# Tuning an antibody Fv against a RusA family endodeoxyribonuclease

The target is a RusA family crossover junction endodeoxyribonuclease from Peptostreptococcaceae.

Target sequence: MRKVKFKIATPVVAKQRPRLGKNGHIYTPTETKVFEQICKLSYKDYYFDKEYIAVKIKFLFEVPKSYSNKKREEALKGNIRPTKADIDNYIKSVLDGLNGVAWSDDRYITAIMAEKVFAEKSEVIVEIENIA

Starting Fv, numbered sequentially along each chain: VH: DVQLQESGPSLVKPSQTLSLTCSVTGDSITFDPWSWIRKFPGNRLEYMGYVGYSGSTGYNPSLKSRISITRDTSKNQYYLDLNSVTTEDTATYYCANDVSGYWGQGTLVTVSA VL: DIVLTQSPATLSVTPGNSVSLSCRASQSIMYGLHWYQQKSHESPRLLIKYATIRESGIPSRFSGSGSGTDFTLSINSVETEDFGMYFCQQVLNPHYTFGGGTKLEIK

Predicted starting complex, target first:
């Protein structure tokens, strides 16, 4: 059994659909490309080559400064959760950034769990474990 | 709060092994890579290597096979062994989680006869 | 090996003025550059990660720019507490080399 746990020390960027530019060209927003590079640069561990794996992802979002002290306490306890973007778009951006870097191919991911929570600091926590 | 503290000898003789311990409090070393970095006289920084969550290591090629970084997760400690030291290994040694920006205070190690 | 060349080696500035510090990589490192400050008798302090992202708790007068091979750390309206050494580090390839540093000193 091999398990890896690491962080991507930056706010997550959701995977955005390609956009039609004013000149008719299709493009992917630059923020998505930069986030995927940061995922790649954050990984400094074992390469899961053609191994069945389970992936856990925890998306941490800094509590907005506009929250009252009471609302901040509830957010940090997990009683208030981030709702701004669909979690599947966050999952996709992390998986695309780590594909071919942490593992050989997304097809070997046979289980995935993810959550969005408020925290003191915006970052992404990732766990990878092979399935025996 | 996360704190890192280096410990070990401040004086090592040439040809011996330099052994340092990093004690981590406030977070688990079973998370992220954990690194050793040294600063030579004259303010030059050198990344020495890391140990990852899985126990995987990555070492600076200039240190060849002289370096070993290990960990003891039950004690929340990780270690540096640098073999066959010379006076050129005199430096301030830091343990760090440079992804998260946590650094120890540093410990000066002098290699001298 | 990826070589980082920092310039200038020493930069003298009057508090209140703005400065820019350069780090140039021998090959493209994309956004894989960190900037550190180190004052005398202190540990390095991470300022900017991945070329442009300010670390939490770092004053807004610090900013990073660049990608590829040319990177800049900018300090707007230098304060007396900003004097010390500044290092860049590449985080693309293992052994994650550091630049030689820039000393920021009072003019």

All structures and binding effects here are computed estimates that only experiments could confirm.

1. The first candidate, heavy-chain D32P+S54M with light-chain M30E, is predicted to be harmful. Originally, heavy-chain D32 forms a salt bridge with target K7 and backbone hydrogen bonds along that strand, heavy-chain S54 hydrogen-bonds to target D45, and light-chain M30 rests against target Q37. The candidate cannot be placed reliably, and no single replacement can be blamed.

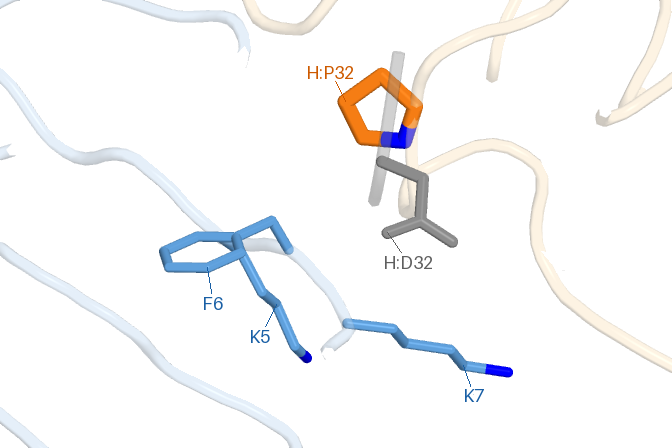
Heavy-chain D32P near target K5, F6 and K7, with the old side chain gray, the new one orange and the target's residues blue. Dashes in these pictures mark polar contacts in a single prediction; the discussion ignores those that don't recur across predictions.

2. Heavy-chain S54P alone has a strongly negative predicted effect. This CDR-H2 serine holds target D45 through both side chain and backbone. Proline has neither a hydroxyl nor a backbone NH to donate, which may explain why no dependable binding mode emerges.

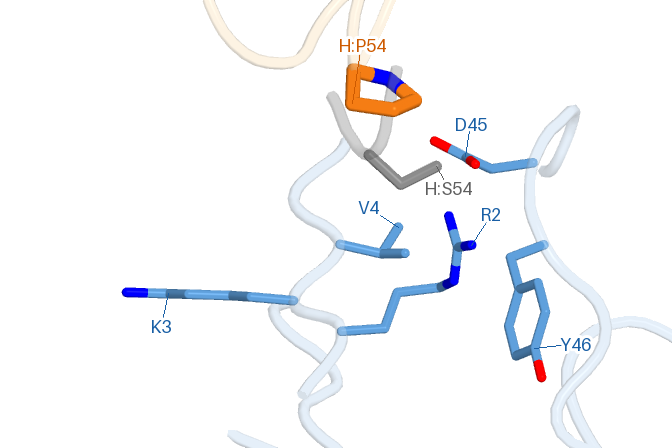
Heavy-chain S54P near target K3, V4, D45 and Y46.

3. Heavy-chain Y53K with light-chain G32A+K49S is far inferior by the score. Heavy-chain Y53 had lain across target K3, V4 and K5, light-chain G32 had grazed target L41, and light-chain K49 had hydrogen-bonded to the target A9 backbone. The new arrangement is uncertain. Adding lysine beside target lysines could cause repulsion, but the other replacements may matter too.

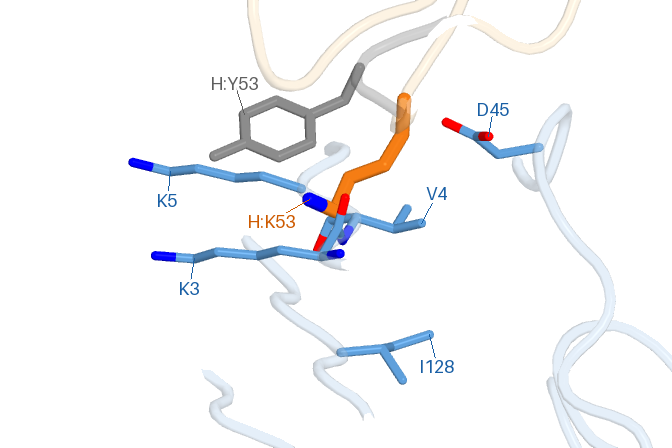
Heavy-chain Y53K, overlaid on the earlier design's pose, near target K3, V4 and K5.

4. Heavy-chain D32Y+V99Q with light-chain S56W is predicted to be harmless, without gain. Heavy-chain Y32 still leans on target K7 but loses the aspartate's salt bridge and hydrogen bonds. Heavy-chain Q99, like the valine, makes only glancing contacts, while light-chain W56 turns a faint touch on target K121 into packing. Gains and losses may cancel, and the starting design remains the running best.

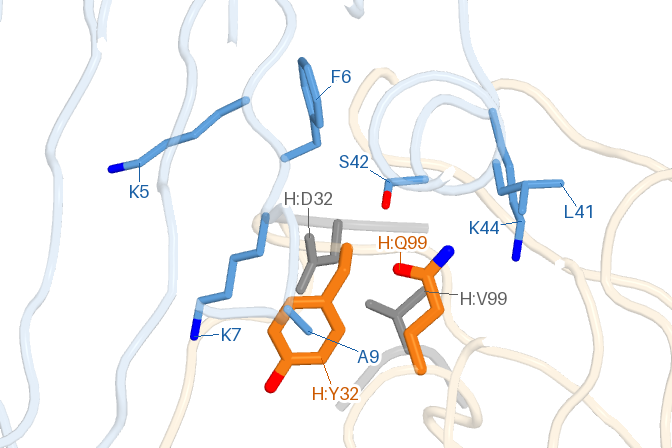
Heavy-chain D32Y+V99Q near target K5, K7, A9, L41 and K44.

5. Light-chain G32N is expected to reduce affinity sharply. The CDR-L1 glycine only brushes target L41, yet with asparagine the complex cannot be modelled reliably. This spot may lack room for a side chain, or the loop may need glycine's flexibility. Either would fit candidate 3, which has alanine here.

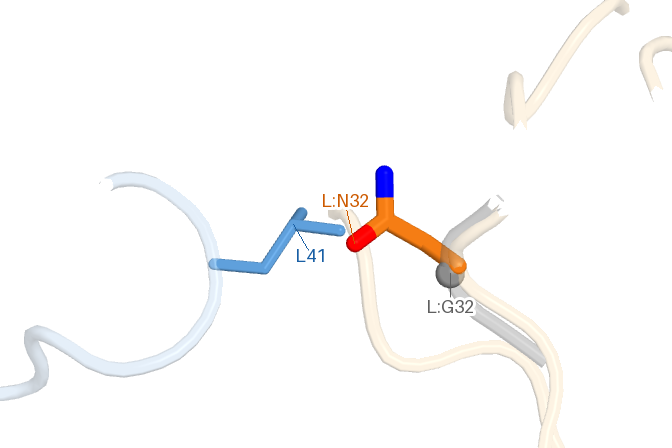
Light-chain G32N, overlaid on the earlier design's pose, near target L41.

6. Heavy-chain G52T is predicted to be helpful and becomes the running best. Where glycine scarcely reaches target D45, threonine packs against target K44 and D45 and hydrogen-bonds to the latter. Filling a gap with a small hydroxyl-bearing residue probably outweighs the hydrogen bonds lost from heavy-chain D32 to target K7 and heavy-chain Y53 to target D45.

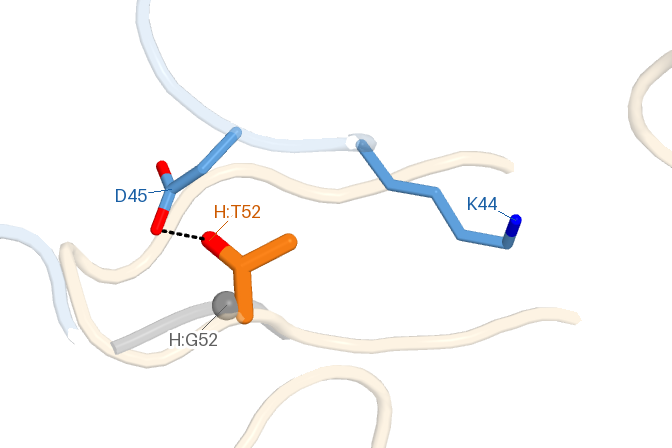
Heavy-chain G52T near target K44 and D45.

7. For heavy-chain S56R, the predicted effect is neutral, so serine stays. Its hydrogen bond to target D45 gives way to arginine packing against the same residue, with no salt bridge. This CDR-H2 position appears tolerant, but an opposite charge brings no automatic reward.

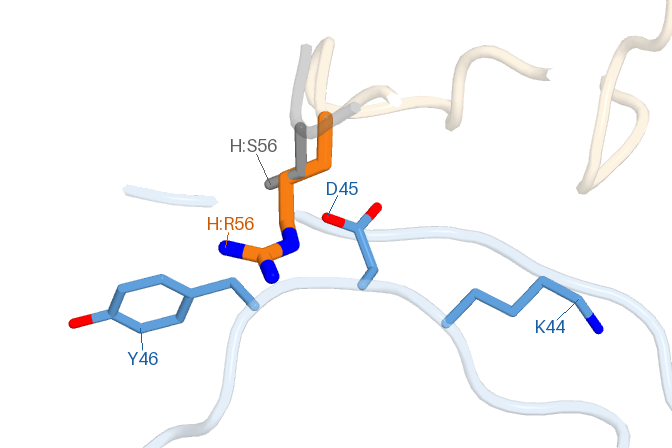
Heavy-chain S56R near target K44, D45 and Y46.

8. By the score, heavy-chain T52K is inferior to the running best. Lysine hydrogen-bonds to the target K44 backbone but gives up threonine's packing and its bond to target D45. Neighboring heavy-chain Y53 also slips off target K3 and V4. The site seems to suit a short hydrogen-bond donor better than a long, charged one.

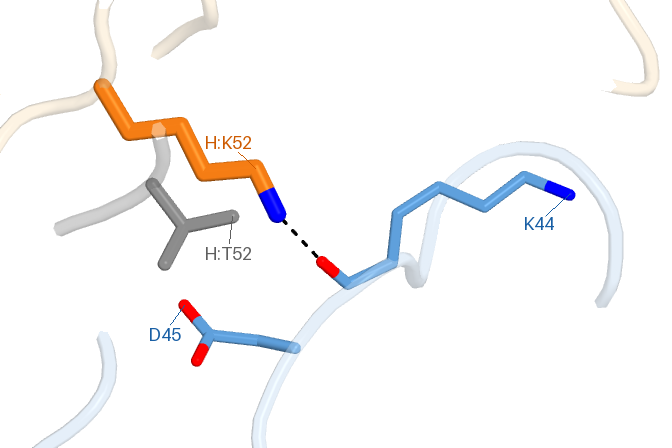
Heavy-chain T52K near target K44 and D45.

9. Heavy-chain T30P+T52I+Y53K is predicted to be very harmful, and its binding mode is unresolved. Heavy-chain T30 had only skimmed target K5, but isoleucine removes the hydroxyl that bonded to target D45, and lysine again replaces the ring covering target K3 to K5. Any of these, including a proline-stiffened CDR-H1, could contribute.

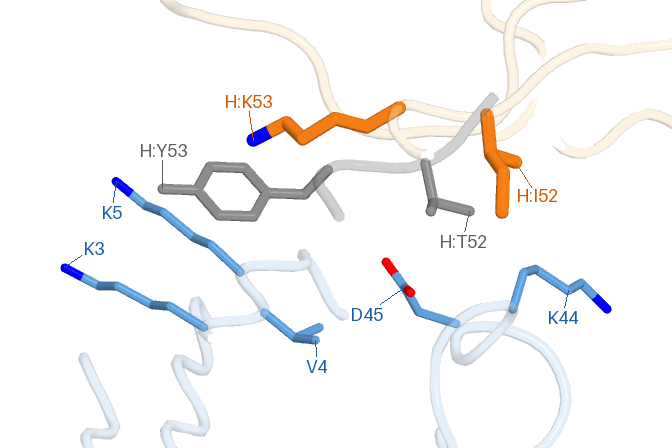
Heavy-chain T52I+Y53K near target K3, V4, K5, K44 and D45.

10. A large reduction in affinity is expected from heavy-chain F31Y+Y53R+S54F. Heavy-chain F31 had packed against target K5, F6, K7 and I125, and no trustworthy structure shows what replaces those contacts. Two suspects recur, though neither is isolated: a positive charge at heavy-chain 53 beside target lysines, and loss of the heavy-chain S54 hydroxyl that binds target D45.

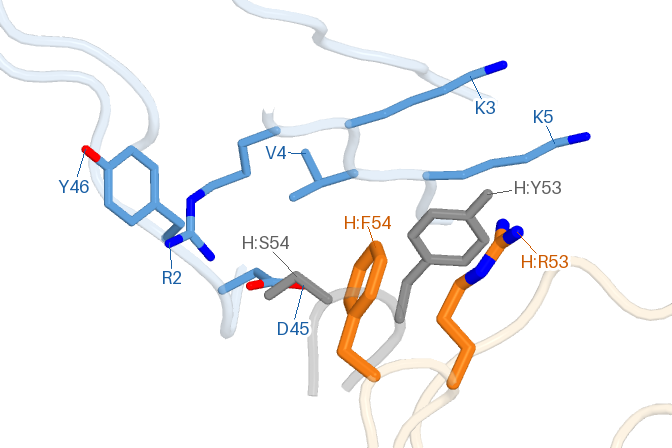
Heavy-chain Y53R+S54F near target K3, V4, K5 and D45.

11. Heavy-chain T30D with light-chain M30Y+L92A has a positive predicted effect, and all three enter the running best. The replaced positions hardly explain it: heavy-chain 30 still just grazes target K5, while light-chain 30 and 92 trade packing on target Q37 and L41 for faint contact. Elsewhere, heavy-chain D27 gains a salt bridge with target K7, and heavy-chain D32 regains packing and a hydrogen bond there. The benefit may therefore be indirect.

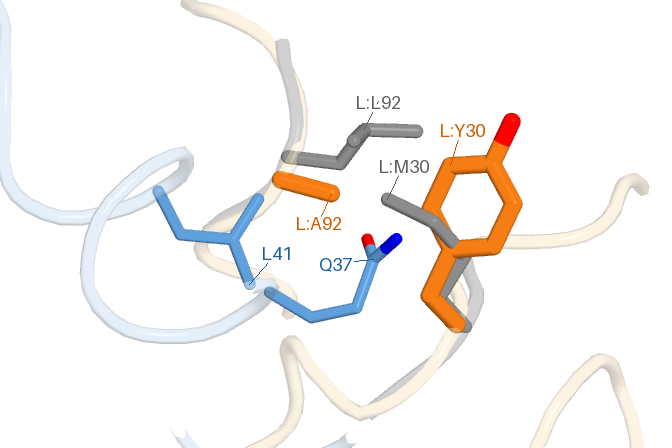
Light-chain M30Y+L92A near target Q37 and L41.

12. Heavy-chain Y102A scores level with the running best and is not kept. The CDR-H3 tyrosine only fleetingly meets target K121, and alanine makes no lasting contact. A large ring at the interface's edge apparently contributes little.

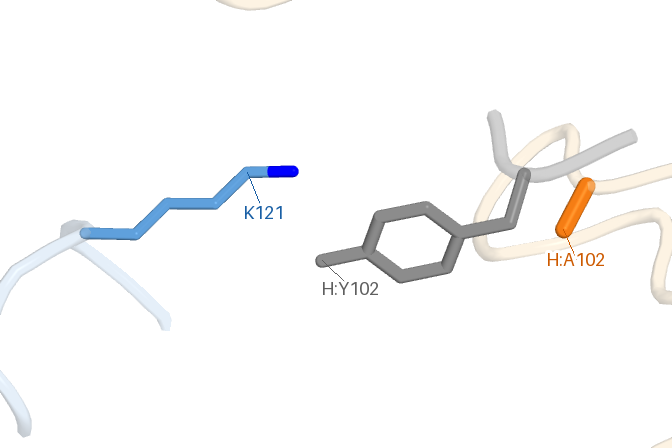
Heavy-chain Y102A near target K121.

13. Light-chain Y31I is expected to enhance affinity and joins the running best. Tyrosine had rested on target V34, whereas isoleucine sits against Q37 and I38, farther along that helix. Light-chain Y50 also picks up target T10. The compact, branched side chain plausibly fits the helix better, enough to offset heavy-chain D27 and D32 loosening their hold on target K7.

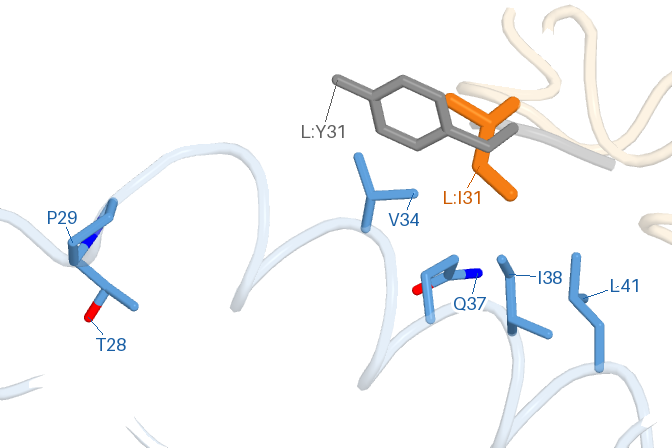
Light-chain Y31I near target V34, Q37, I38 and L41.

14. Heavy-chain F31T+Y53S+S100G is superior by the score and becomes the running best. Heavy-chain 31 gives up packing on target K5, K7 and I125, and heavy-chain 100 loses its slight contacts. Heavy-chain S53 covers less of the strand than tyrosine but hydrogen-bonds to the target K5 backbone. Salt bridges form from heavy-chain D27 to target K7 and heavy-chain D98 to target K44. Smaller side chains may let these polar groups meet, though the credit belongs to the set.

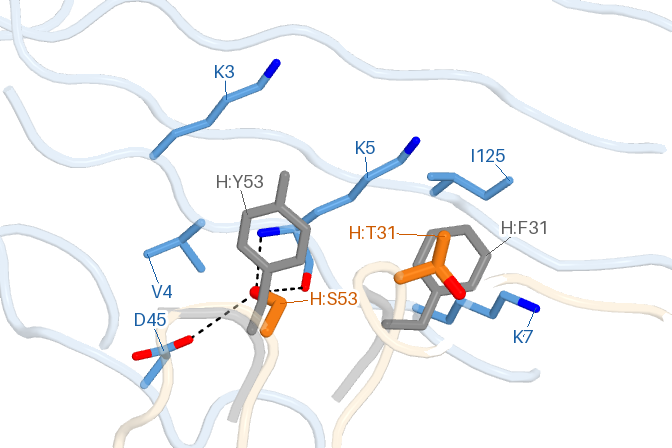
Heavy-chain F31T+Y53S near target K3, V4, K5, K7 and I125.

15. The predicted effect of heavy-chain S56R with light-chain I31A+V91S is strongly negative. Arginine now bonds to the backbone of target K44 and D45, and light-chain 91 stays marginal to target L41. Light-chain A31 loses isoleucine's packing on target Q37, while light-chain Y50 and I53 leave target T10. Since S56R alone was neutral in an earlier design, the light-chain pair is the likelier cause.

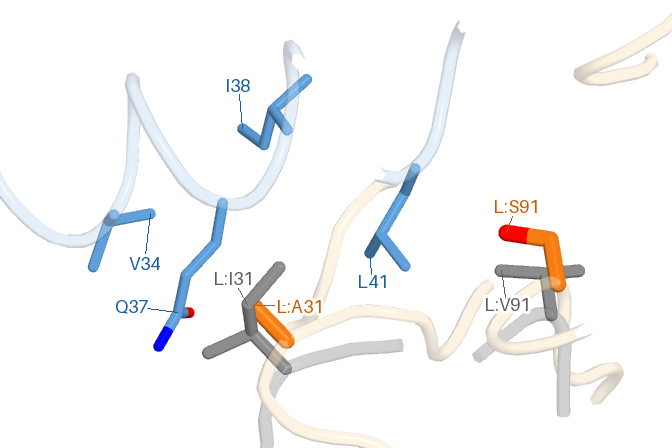
Light-chain I31A+V91S near target V34, Q37, I38 and L41.

16. Light-chain Y96N is expected to leave affinity about unchanged, and tyrosine is retained. The CDR-L3 ring packs against target K44, which asparagine hardly reaches. That contact seems dispensable, perhaps because heavy-chain Y50, T52 and D98 also engage this lysine.

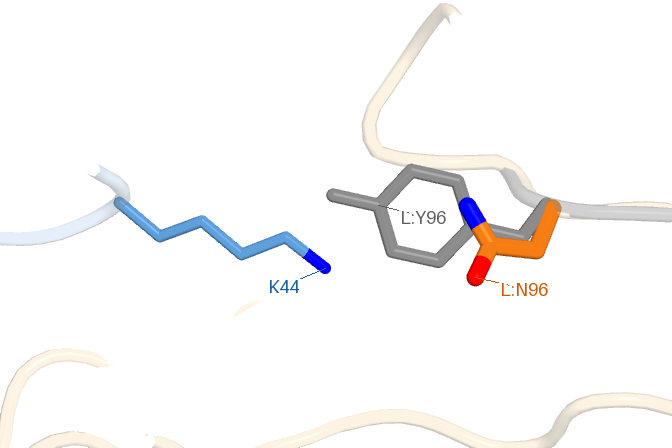
Light-chain Y96N near target K44.

17. Light-chain Y50S is predicted to be severely harmful. This CDR-L2 tyrosine spans target T10, I38 and L41, whereas serine keeps only I38, and light-chain I53 loses target T10 too. Extra packing from light-chain I31 on target I38 does not compensate. A broad ring seems necessary to bridge the target's loop and helix.

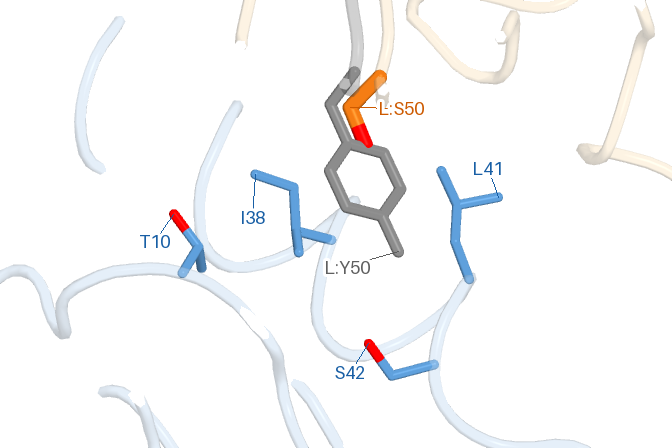
Light-chain Y50S near target T10, I38, L41 and S42.

The overall best is candidate 14, carrying heavy-chain T30D+F31T+G52T+Y53S+S100G and light-chain M30Y+Y31I+L92A. It is far superior to the start by the score, and its interface is modelled with confidence.

Final sequence: VH: DVQLQESGPSLVKPSQTLSLTCSVTGDSIDTDPWSWIRKFPGNRLEYMGYVTSSGSTGYNPSLKSRISITRDTSKNQYYLDLNSVTTEDTATYYCANDVGGYWGQGTLVTVSA VL: DIVLTQSPATLSVTPGNSVSLSCRASQSIYIGLHWYQQKSHESPRLLIKYATIRESGIPSRFSGSGSGTDFTLSINSVETEDFGMYFCQQVANPHYTFGGGTKLEIK

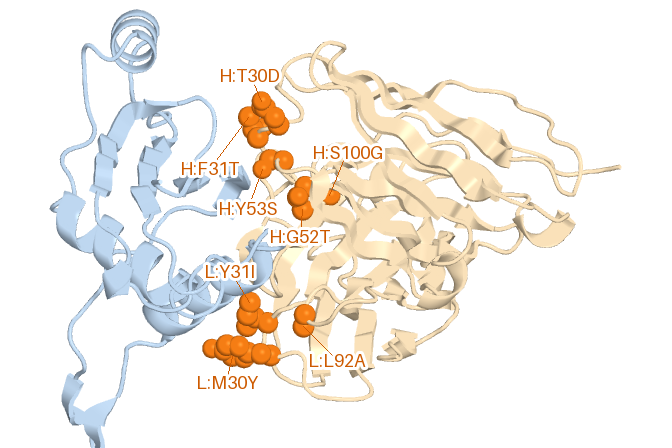
The whole final complex, with the target pale blue, the binder pale orange and side chains that differ from the start as orange spheres.

For this target, the predictions favor small polar residues around its D45 loop. Heavy-chain T52 and S54 appear to matter most, while heavy-chain 56 is more forgiving. Target lysines are met by acidic partners: heavy-chain D27 for K7, heavy-chain D98 for K44 and light-chain E55 for K121. Heavy-chain S53 and light-chain K49 bond to the target backbone at K5 and A9, although these bonds and salt bridges were not tested singly.

On the target helix, the predictions favor close packing, with a branched hydrophobic residue at light-chain 31 against Q37 and tyrosine at light-chain 50 across T10, I38 and L41. The rings at heavy-chain 102 and light-chain 96 appear optional. The predictions argue against shrinking light-chain Y50, enlarging light-chain G32, replacing heavy-chain S54 or putting lysine at heavy-chain 52. Less certainly, since it appeared only in combinations, they also disfavor a positive charge at heavy-chain 53.